# Side-chain replacements in a minibinder against the Tir chaperone CesT

The target was the Tir chaperone protein CesT from Burkholderiales, possibly a single domain of it: MTQQETLDDFRQKFQDLIRSFCALCDIPDEAEGILKGGPLAVNEVAFSLSHNVDISPQALLVYCDFGPVAEGREAEAYRALLEANMVLYSANGPMYTVSPLTSRVVFANNYPLAVLDARTLRNALAQLAGMARDWSKSQFLQDPPLRAKAASGGNLIQRQFGNPSLDNDPQGGSR

The starting design was a 77-residue minibinder: SDEEIEAAITEELEELEEELKEAESLEELFQIAIEVIAVLRIGRKRPEKFRKELEPILMSLLTAYANAHSRLWAEMQ

The two are predicted to dock like this:
């Protein structure tokens, strides 16, 4: 397979994925706008999905809007985001960014296109939306309580895992 | 006490390292990494001696995270 044919295959995978995703989420009419970089909301969190062969031909690029940092605490919040990026550093890993146009925090992530399907994407975006909503509550500026694990016999650390809005029909999904 | 707090930090980081290795999705991995970051921020407030003891633990966590990310990424190929 030529390099051009490989690139065309990934372009087609991106198009098919977005159309399948929009069909799964009952918004088929929004697919063409999303393919052109238009906004997508999942659980009230804004996303931009793109494919750029010059950046990464194999990947779906996902930009998740986390929102503004707390007014008056910007330096502390930006430091915390940079510190988080050190832990998240890996090949093809995500990163926290700050939009130079809006000053909003954007979580940039990516997924391989080769086997990604609409249901997996919907679940992934729902999980990222949960991360954005959890982040906006404290913005890494509050210490969580340490668990008394040595005193309590070693229970696993409780965390907000499993996005409560995992289904794209939120609990208010009165359909 | 200071010693109880520092022991709790170390124990939580050790448990989180095992959770990183067992993560079943990228999003689960991100959530565990967020907890690692939060505990490290608590550890940053401790005296210099303890912070130096955390350095090898941090390196082990970074390695565990990167290995898990690479594994989960490859499983999506």
């Amino acid at each position: 397979m030529t390099q051009q044919e490989t690139l065309d295959d990934f372009r087609q995978k991106f198009q098919d994925l977005i159309r399948s995703f929009c069909a799964l989420c009952d918004i088929p009419d929004e697919a063409e706008g999303i393919l052109k970089g238009g906004p997508l909301a999942v659980n009230e969190v804004a996303f931009s999905l793109s494919h750029n062969v010059d950046i990464s031909p194999q990947a779906l690029l996902v930009y998740c809007d986390f929102g503004p940092v707390a007014e008056g605490r910007e330096a502390e919040a930006y430091r915390a985001l940079l510190e988080a990026n050190m832990v998240l550093y890996s090949a093809n890993g995500p990163m926290y960014t700050v939009s130079p146009l809006t000053s909003r925090v954007v979580f940039a992530n990516n997924y391989p296109l080769a086997v990604l399907d609409a249901r997996t994407l919907r679940n992934a975006l729902a999980q990222l939306a949960g991360m954005a909503r959890d982040w906006s509550k404290s913005q890494f500026l509050q210490d969580p309580p340490l668990r008394a694990k040595a005193a309590s016999g070693g229970n696993l650390i409780q965390r907000q895992f499993g996005n409560p809005s995992l289904d794209n029909d939120p609990q208010g999904g009165s359909r | 006490s200071d010693e109880e707090i520092e022991a709790a930090i170390t124990e939580e980081l050790e448990e989180l390292e095992e959770e990183l290795k067992e993560a079943e999705s990228l999003e689960e991995l991100f959530q565990i990494a967020i907890e690692v970051i939060a505990v490290l921020r608590i550890g940053r407030k401790r005296p210099e001696k303890f912070r130096k003891e955390l350095e090898p633990i941090l390196m082990s966590l970074l390695t565990a995270y990167a290995n898990a990310h690479s594994r989960l990424w490859a499983e999506m190929q």

The binder met the target with three helices. Helix 1 lay against target Leu146 and Arg147. Helix 2 crossed a largely nonpolar surface that included target Val87, Phe107, Leu128, Met131 and Phe140, with charged residues at its margins. Helix 3 reached the target's Met86–Gly93 stretch and its Asn110–Pro112 strand.

All structures and binding outcomes here were predicted from modeled interfaces, and none was measured. Each variant was compared with its parent, the best design up to that point.

## Lys45Arg

Under Lys45Arg, the predicted interface became neither stronger nor weaker. Both side chains formed a salt bridge from helix 2 to target Asp143, so either form of positive charge seemed to serve. The parent kept its lysine.

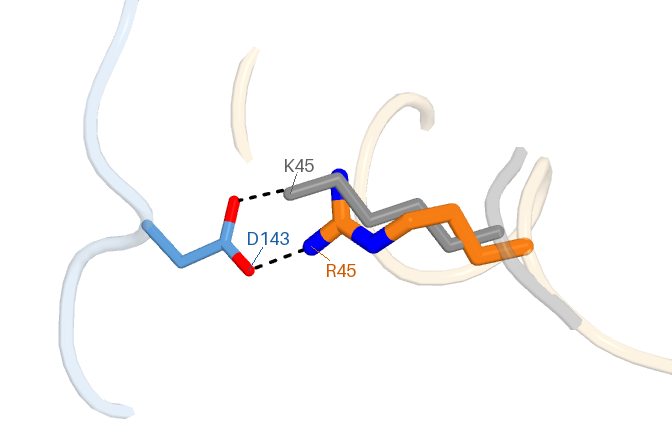
Lys45Arg beside target Asp143, with the old side chain in gray, the new one in orange and target residues in blue. Here and below, any dashes link polar atoms that lie close in one sampled model; only those that persist from model to model count as bonds in the text.

## Gln31Leu

According to the structural model, Gln31Leu greatly decreased binding, and it was discarded. The glutamine on helix 2 had rested against target Met131, which the shorter, branched leucine only grazed. Binder Arg41 also lost its contacts with target Ala80 and Phe140. Position 31 may have needed reach and a polar tip more than hydrophobicity.

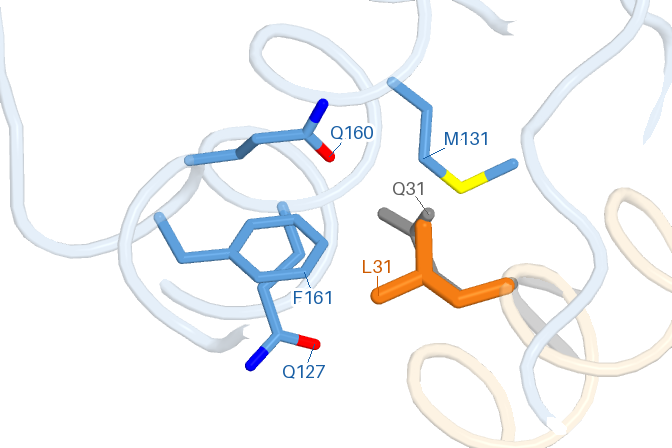
Gln31Leu with target Gln127, Met131, Gln160 and Phe161.

## Glu12Leu

As a result of Glu12Leu, predicted affinity decreased, and the parent stood. The glutamate on helix 1 had lain against target Leu146 and Arg147 and hydrogen-bonded to the Arg147 backbone. Leucine made no lasting contact, and binder Glu27 lost its hold on target Tyr111 and Ala124. A nonpolar side chain appeared ill suited to this partly polar segment.

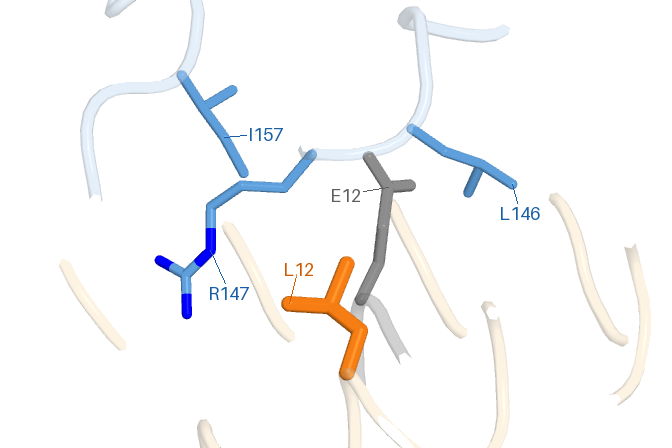
Glu12Leu with target Leu146, Arg147 and Ile157.

## Glu27Arg + Ile37Leu

With Glu27Arg + Ile37Leu, the modeled interface became much weaker, and neither replacement was kept. Both lay on helix 2. Arg27 gave up the glutamate's hydrogen bond to target Tyr111 and instead contacted target Gln127 and Leu166. Leu37 kept target Ala84 and Val87 and added Glu83 and Phe140. Binder Leu26 and Phe30 meanwhile lost target Tyr111 and Phe107, respectively. Disruption around Tyr111 was a plausible cause, but the two effects could not be separated.

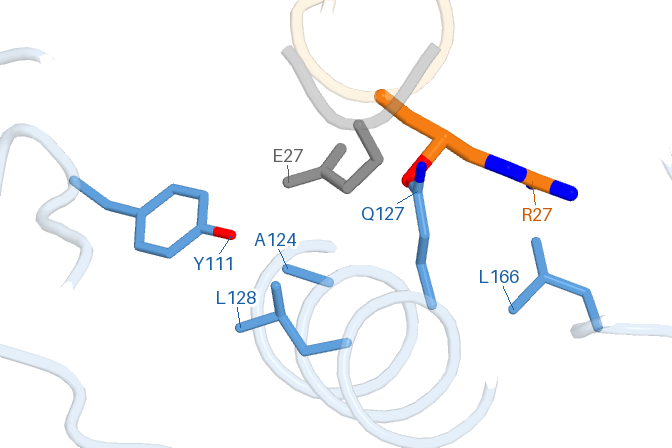
Glu27Arg with target Tyr111, Ala124, Gln127, Leu128 and Leu166.

## Ile37Met

In the model, Ile37Met increased binding, and this variant became the parent. Isoleucine had touched target Ala84 and Val87, whereas the flexible methionine lay against Glu83, Ala84 and Phe140. Binder Phe30 gained target Leu88 and binder Val36 took up Val87, although binder Arg41 lost target Ala80 and Phe140. The benefit may have come from helix 2 settling differently as a whole.

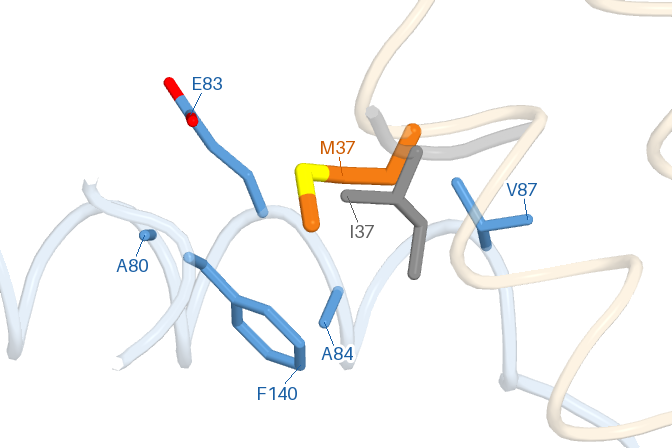
Ile37Met with target Ala80, Glu83, Ala84, Val87 and Phe140.

## Glu12Asp

After Glu12Asp, computed affinity held, and the parent was unchanged. Aspartate lost the salt bridge that glutamate made to target Arg147 in this parent, but preserved the hydrogen bonds to the backbone of target Arg147 and Ala148. A shorter polar side chain seemed sufficient.

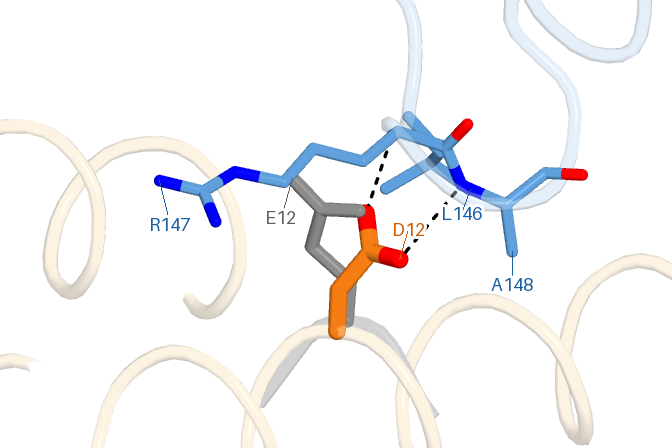
Glu12Asp with target Leu146, Arg147 and Ala148.

## Leu58Phe

Leu58Phe left the predicted interface about as strong as before and was not adopted. On helix 3, leucine had only brushed target Met86, and the larger ring packed against it. This added nonpolar contact brought no evident benefit.

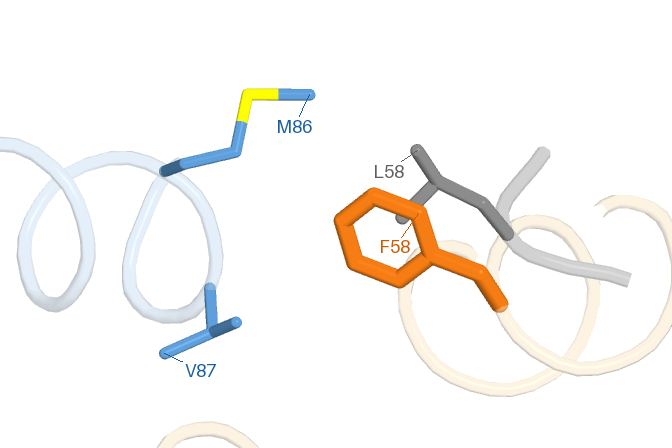
Leu58Phe with target Met86 and Val87.

## Ile34Lys

The model indicated that Ile34Lys decreased binding, so isoleucine stayed. It had sat on helix 2 against the rings of target Tyr96 and Phe140. Lysine exchanged those contacts for a salt bridge to target Asp134, and binder Glu27 lost target Tyr111 and Ala124. The ion pair probably could not repay the lost packing and the cost of bringing a charge onto a nonpolar surface.

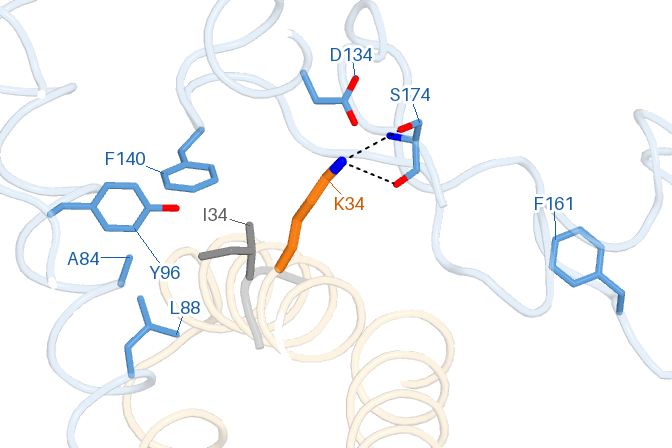
Ile34Lys with nearby target residues, including Tyr96, Asp134 and Phe140.

## Trp73Leu

Following Trp73Leu, predicted affinity held, and the parent remained. The tryptophan on helix 3 had covered target Asn92, Tyr111 and Pro112 and hydrogen-bonded to Asn110. Leucine scarcely reached Pro112, and binder His69 lost target Asn92 and Gly93. The contacts did not explain why so extensive a loss was tolerated.

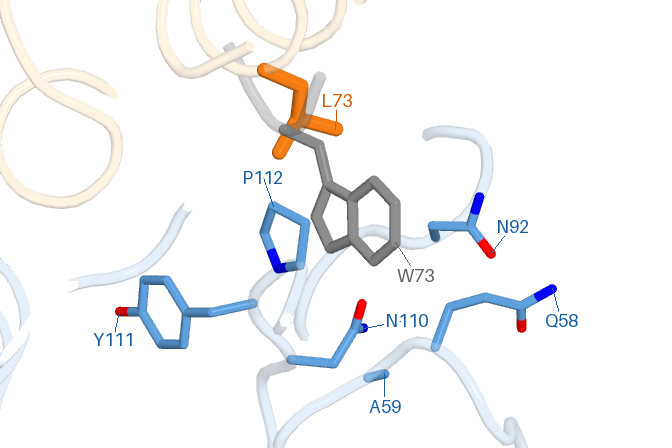
Trp73Leu with nearby target residues, including Asn92, Asn110, Tyr111 and Pro112.

## Arg44Asn

Under Arg44Asn, the modeled interface was essentially unchanged in strength, and arginine was retained. From helix 2 it had formed a salt bridge with target Glu83 while sitting near the like charge of target Arg79. Asparagine engaged neither, so an attraction and a repulsion may have been removed together.

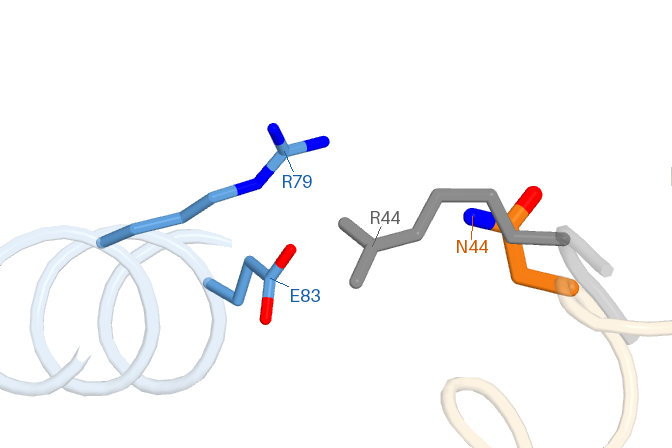
Arg44Asn with target Arg79 and Glu83.

## Ala38Arg

According to the model, Ala38Arg increased binding, and it was carried forward alongside Met37. The alanine on helix 2 had touched only target Pro144. Arginine kept that contact and hydrogen-bonded to the backbone of target Gln142, while binder Arg41 lost a hydrogen bond to target Phe140. The long side chain probably helped by reaching a loop carbonyl that a methyl group could not engage.

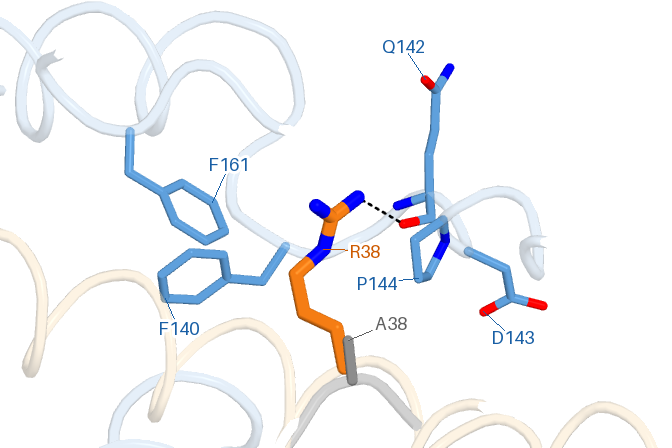
Ala38Arg with target Phe140, Gln142, Asp143, Pro144 and Phe161.

## Met37Ser

With Met37Ser, expected affinity held, and methionine stayed in the parent. Serine kept only target Ala84, giving up Glu83, Val87 and Phe140. However, binder Ala33 and Val36 gained contact with target Val87, and Ala33 also with Leu88. Neighbors may thus have compensated, suggesting that bulk at position 37 was not essential, at least with Arg38 present.

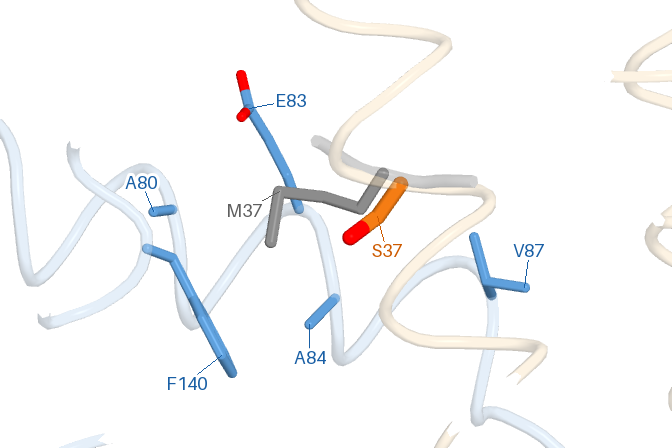
Met37Ser with target Ala80, Glu83, Ala84, Val87 and Phe140.

## Glu12Gln

Under Glu12Gln, the predicted interface grew neither stronger nor weaker, and the parent stood. Glutamate had hydrogen-bonded to the backbone of target Arg147 and formed salt bridges with target Arg147 and Arg159. Glutamine simply rested on target Leu146. Considered with the aspartate and leucine variants, this suggested that polarity mattered here more than charge or any particular bond.

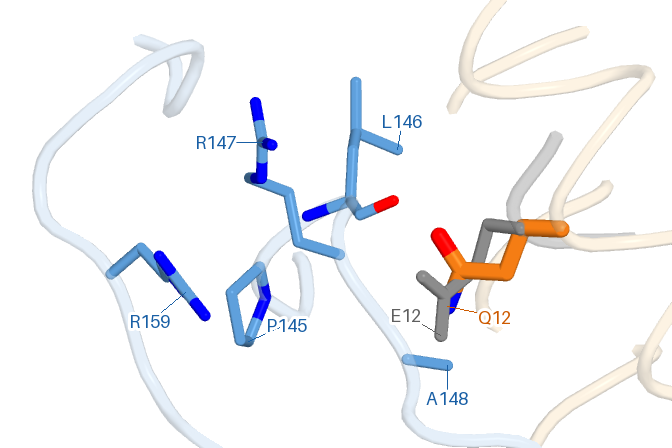
Glu12Gln with nearby target residues, including Leu146, Arg147 and Arg159.

## Phe30His + Ile34Tyr

In the model, Phe30His + Ile34Tyr sharply decreased binding, and the pair was dropped. Binder Phe30 had nestled among target Leu88, Pro94, Phe107, Asn109, Leu128 and Met131, while Ile34 met target Tyr96 and Phe140. The variant could not be placed reliably on the target, so its contacts were unknown. A polar ring in the pocket, crowding by tyrosine, or both could have been responsible.

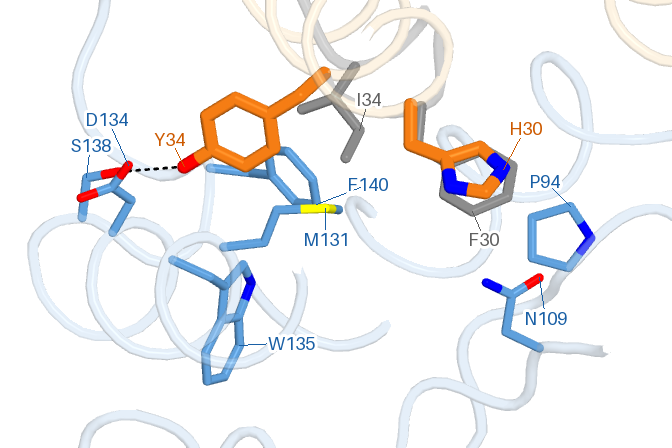
Phe30His + Ile34Tyr with nearby target residues, including Pro94, Asn109, Met131 and Phe140.

## Leu61Ala

After Leu61Ala, computed affinity held, and the replacement was not kept. Neither side chain at this helix 3 position made persistent contact with the target, which probably explained the indifference.

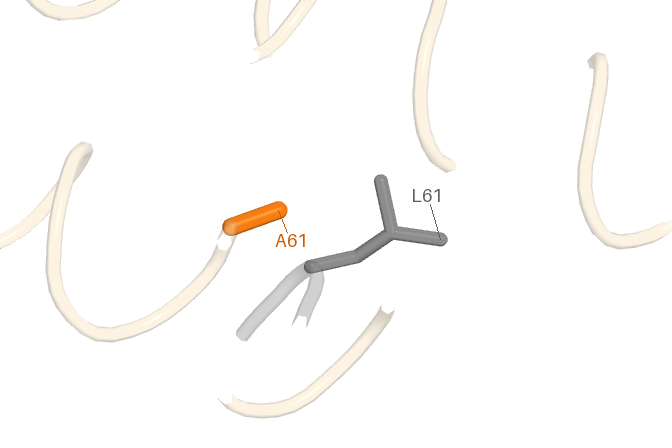
Leu61Ala, with no target residue near enough to be drawn.

## Ala8Glu

Under Ala8Glu, the predicted interface became weaker, so alanine remained. Both residues touched target Leu146 from helix 1, and contact with target Val87 passed from binder Met37 to Val36. These changes offered little explanation, although a carboxylate beside a leucine may have paid a desolvation cost without gaining a partner.

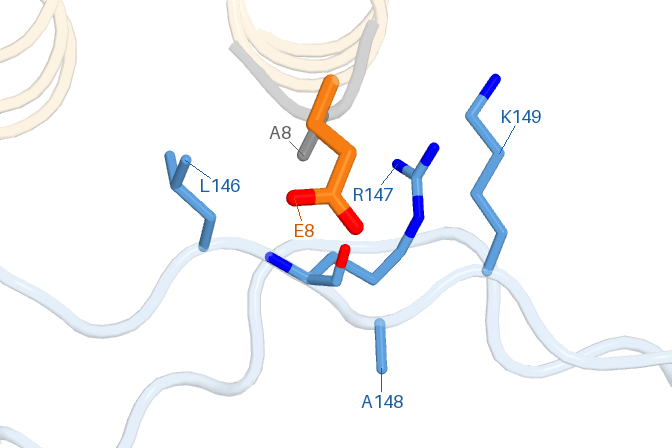
Ala8Glu with target Leu146, Arg147, Ala148 and Lys149.

## Glu12Gln + Gln31Arg

According to the structural model, Glu12Gln + Gln31Arg increased binding, and both replacements were kept. Binder Gln31 had touched target Met131 and Phe161. Arginine retained Met131, hydrogen-bonded to the side chain and backbone of target Gln127, and formed a salt bridge with target Asp134. Gln12 preserved the hydrogen bond to the target Arg147 backbone, while binder Glu15 gained a salt bridge to that arginine.

Because Glu12Gln alone had made no clear difference on the same parent, Arg31 was the likely source of the gain, though cooperation between the two remained possible.

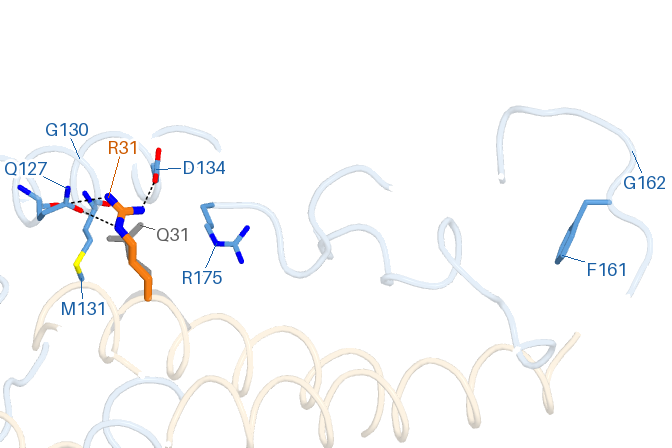
Gln31Arg with nearby target residues, including Gln127, Met131 and Asp134.

## The resulting design

The best design carried Glu12Gln + Gln31Arg + Ile37Met + Ala38Arg. Its interface was modeled with confidence, and it was predicted to bind far better than the starting design.

Its sequence was: SDEEIEAAITEQLEELEEELKEAESLEELFRIAIEVMRVLRIGRKRPEKFRKELEPILMSLLTAYANAHSRLWAEMQ

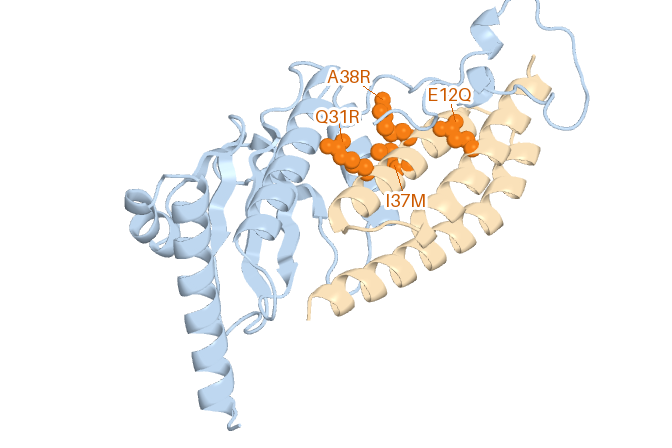
The final complex, with the target in pale blue, the binder in pale orange and the side chains that differ from the start as orange spheres.

## What the predictions favored against CesT

The predictions favored an interface carried by helix 2, with a nonpolar center and long polar side chains around it. Binder Phe30 filled the pocket by target Phe107 and Leu128, and Ile34 covered target Phe140. Methionine was preferred to isoleucine at binder position 37, although serine was later tolerated. Arginine suited position 31, facing target Gln127 and Asp134, and position 38, facing the target Gln142 backbone. Binder Glu27 bonded to target Tyr111, but was never replaced alone.

On helix 1, the models favored a polar residue at position 12 and alanine over glutamate at position 8. Binder positions 44, 45, 58, 61 and 73 each tolerated the one replacement tried.

The changes to avoid, by these predictions, were leucine at 12 or 31, lysine at 34, glutamate at 8, and the pairs Glu27Arg + Ile37Leu and Phe30His + Ile34Tyr. Charge appeared most useful where it added polar bonds while leaving the nonpolar packing intact.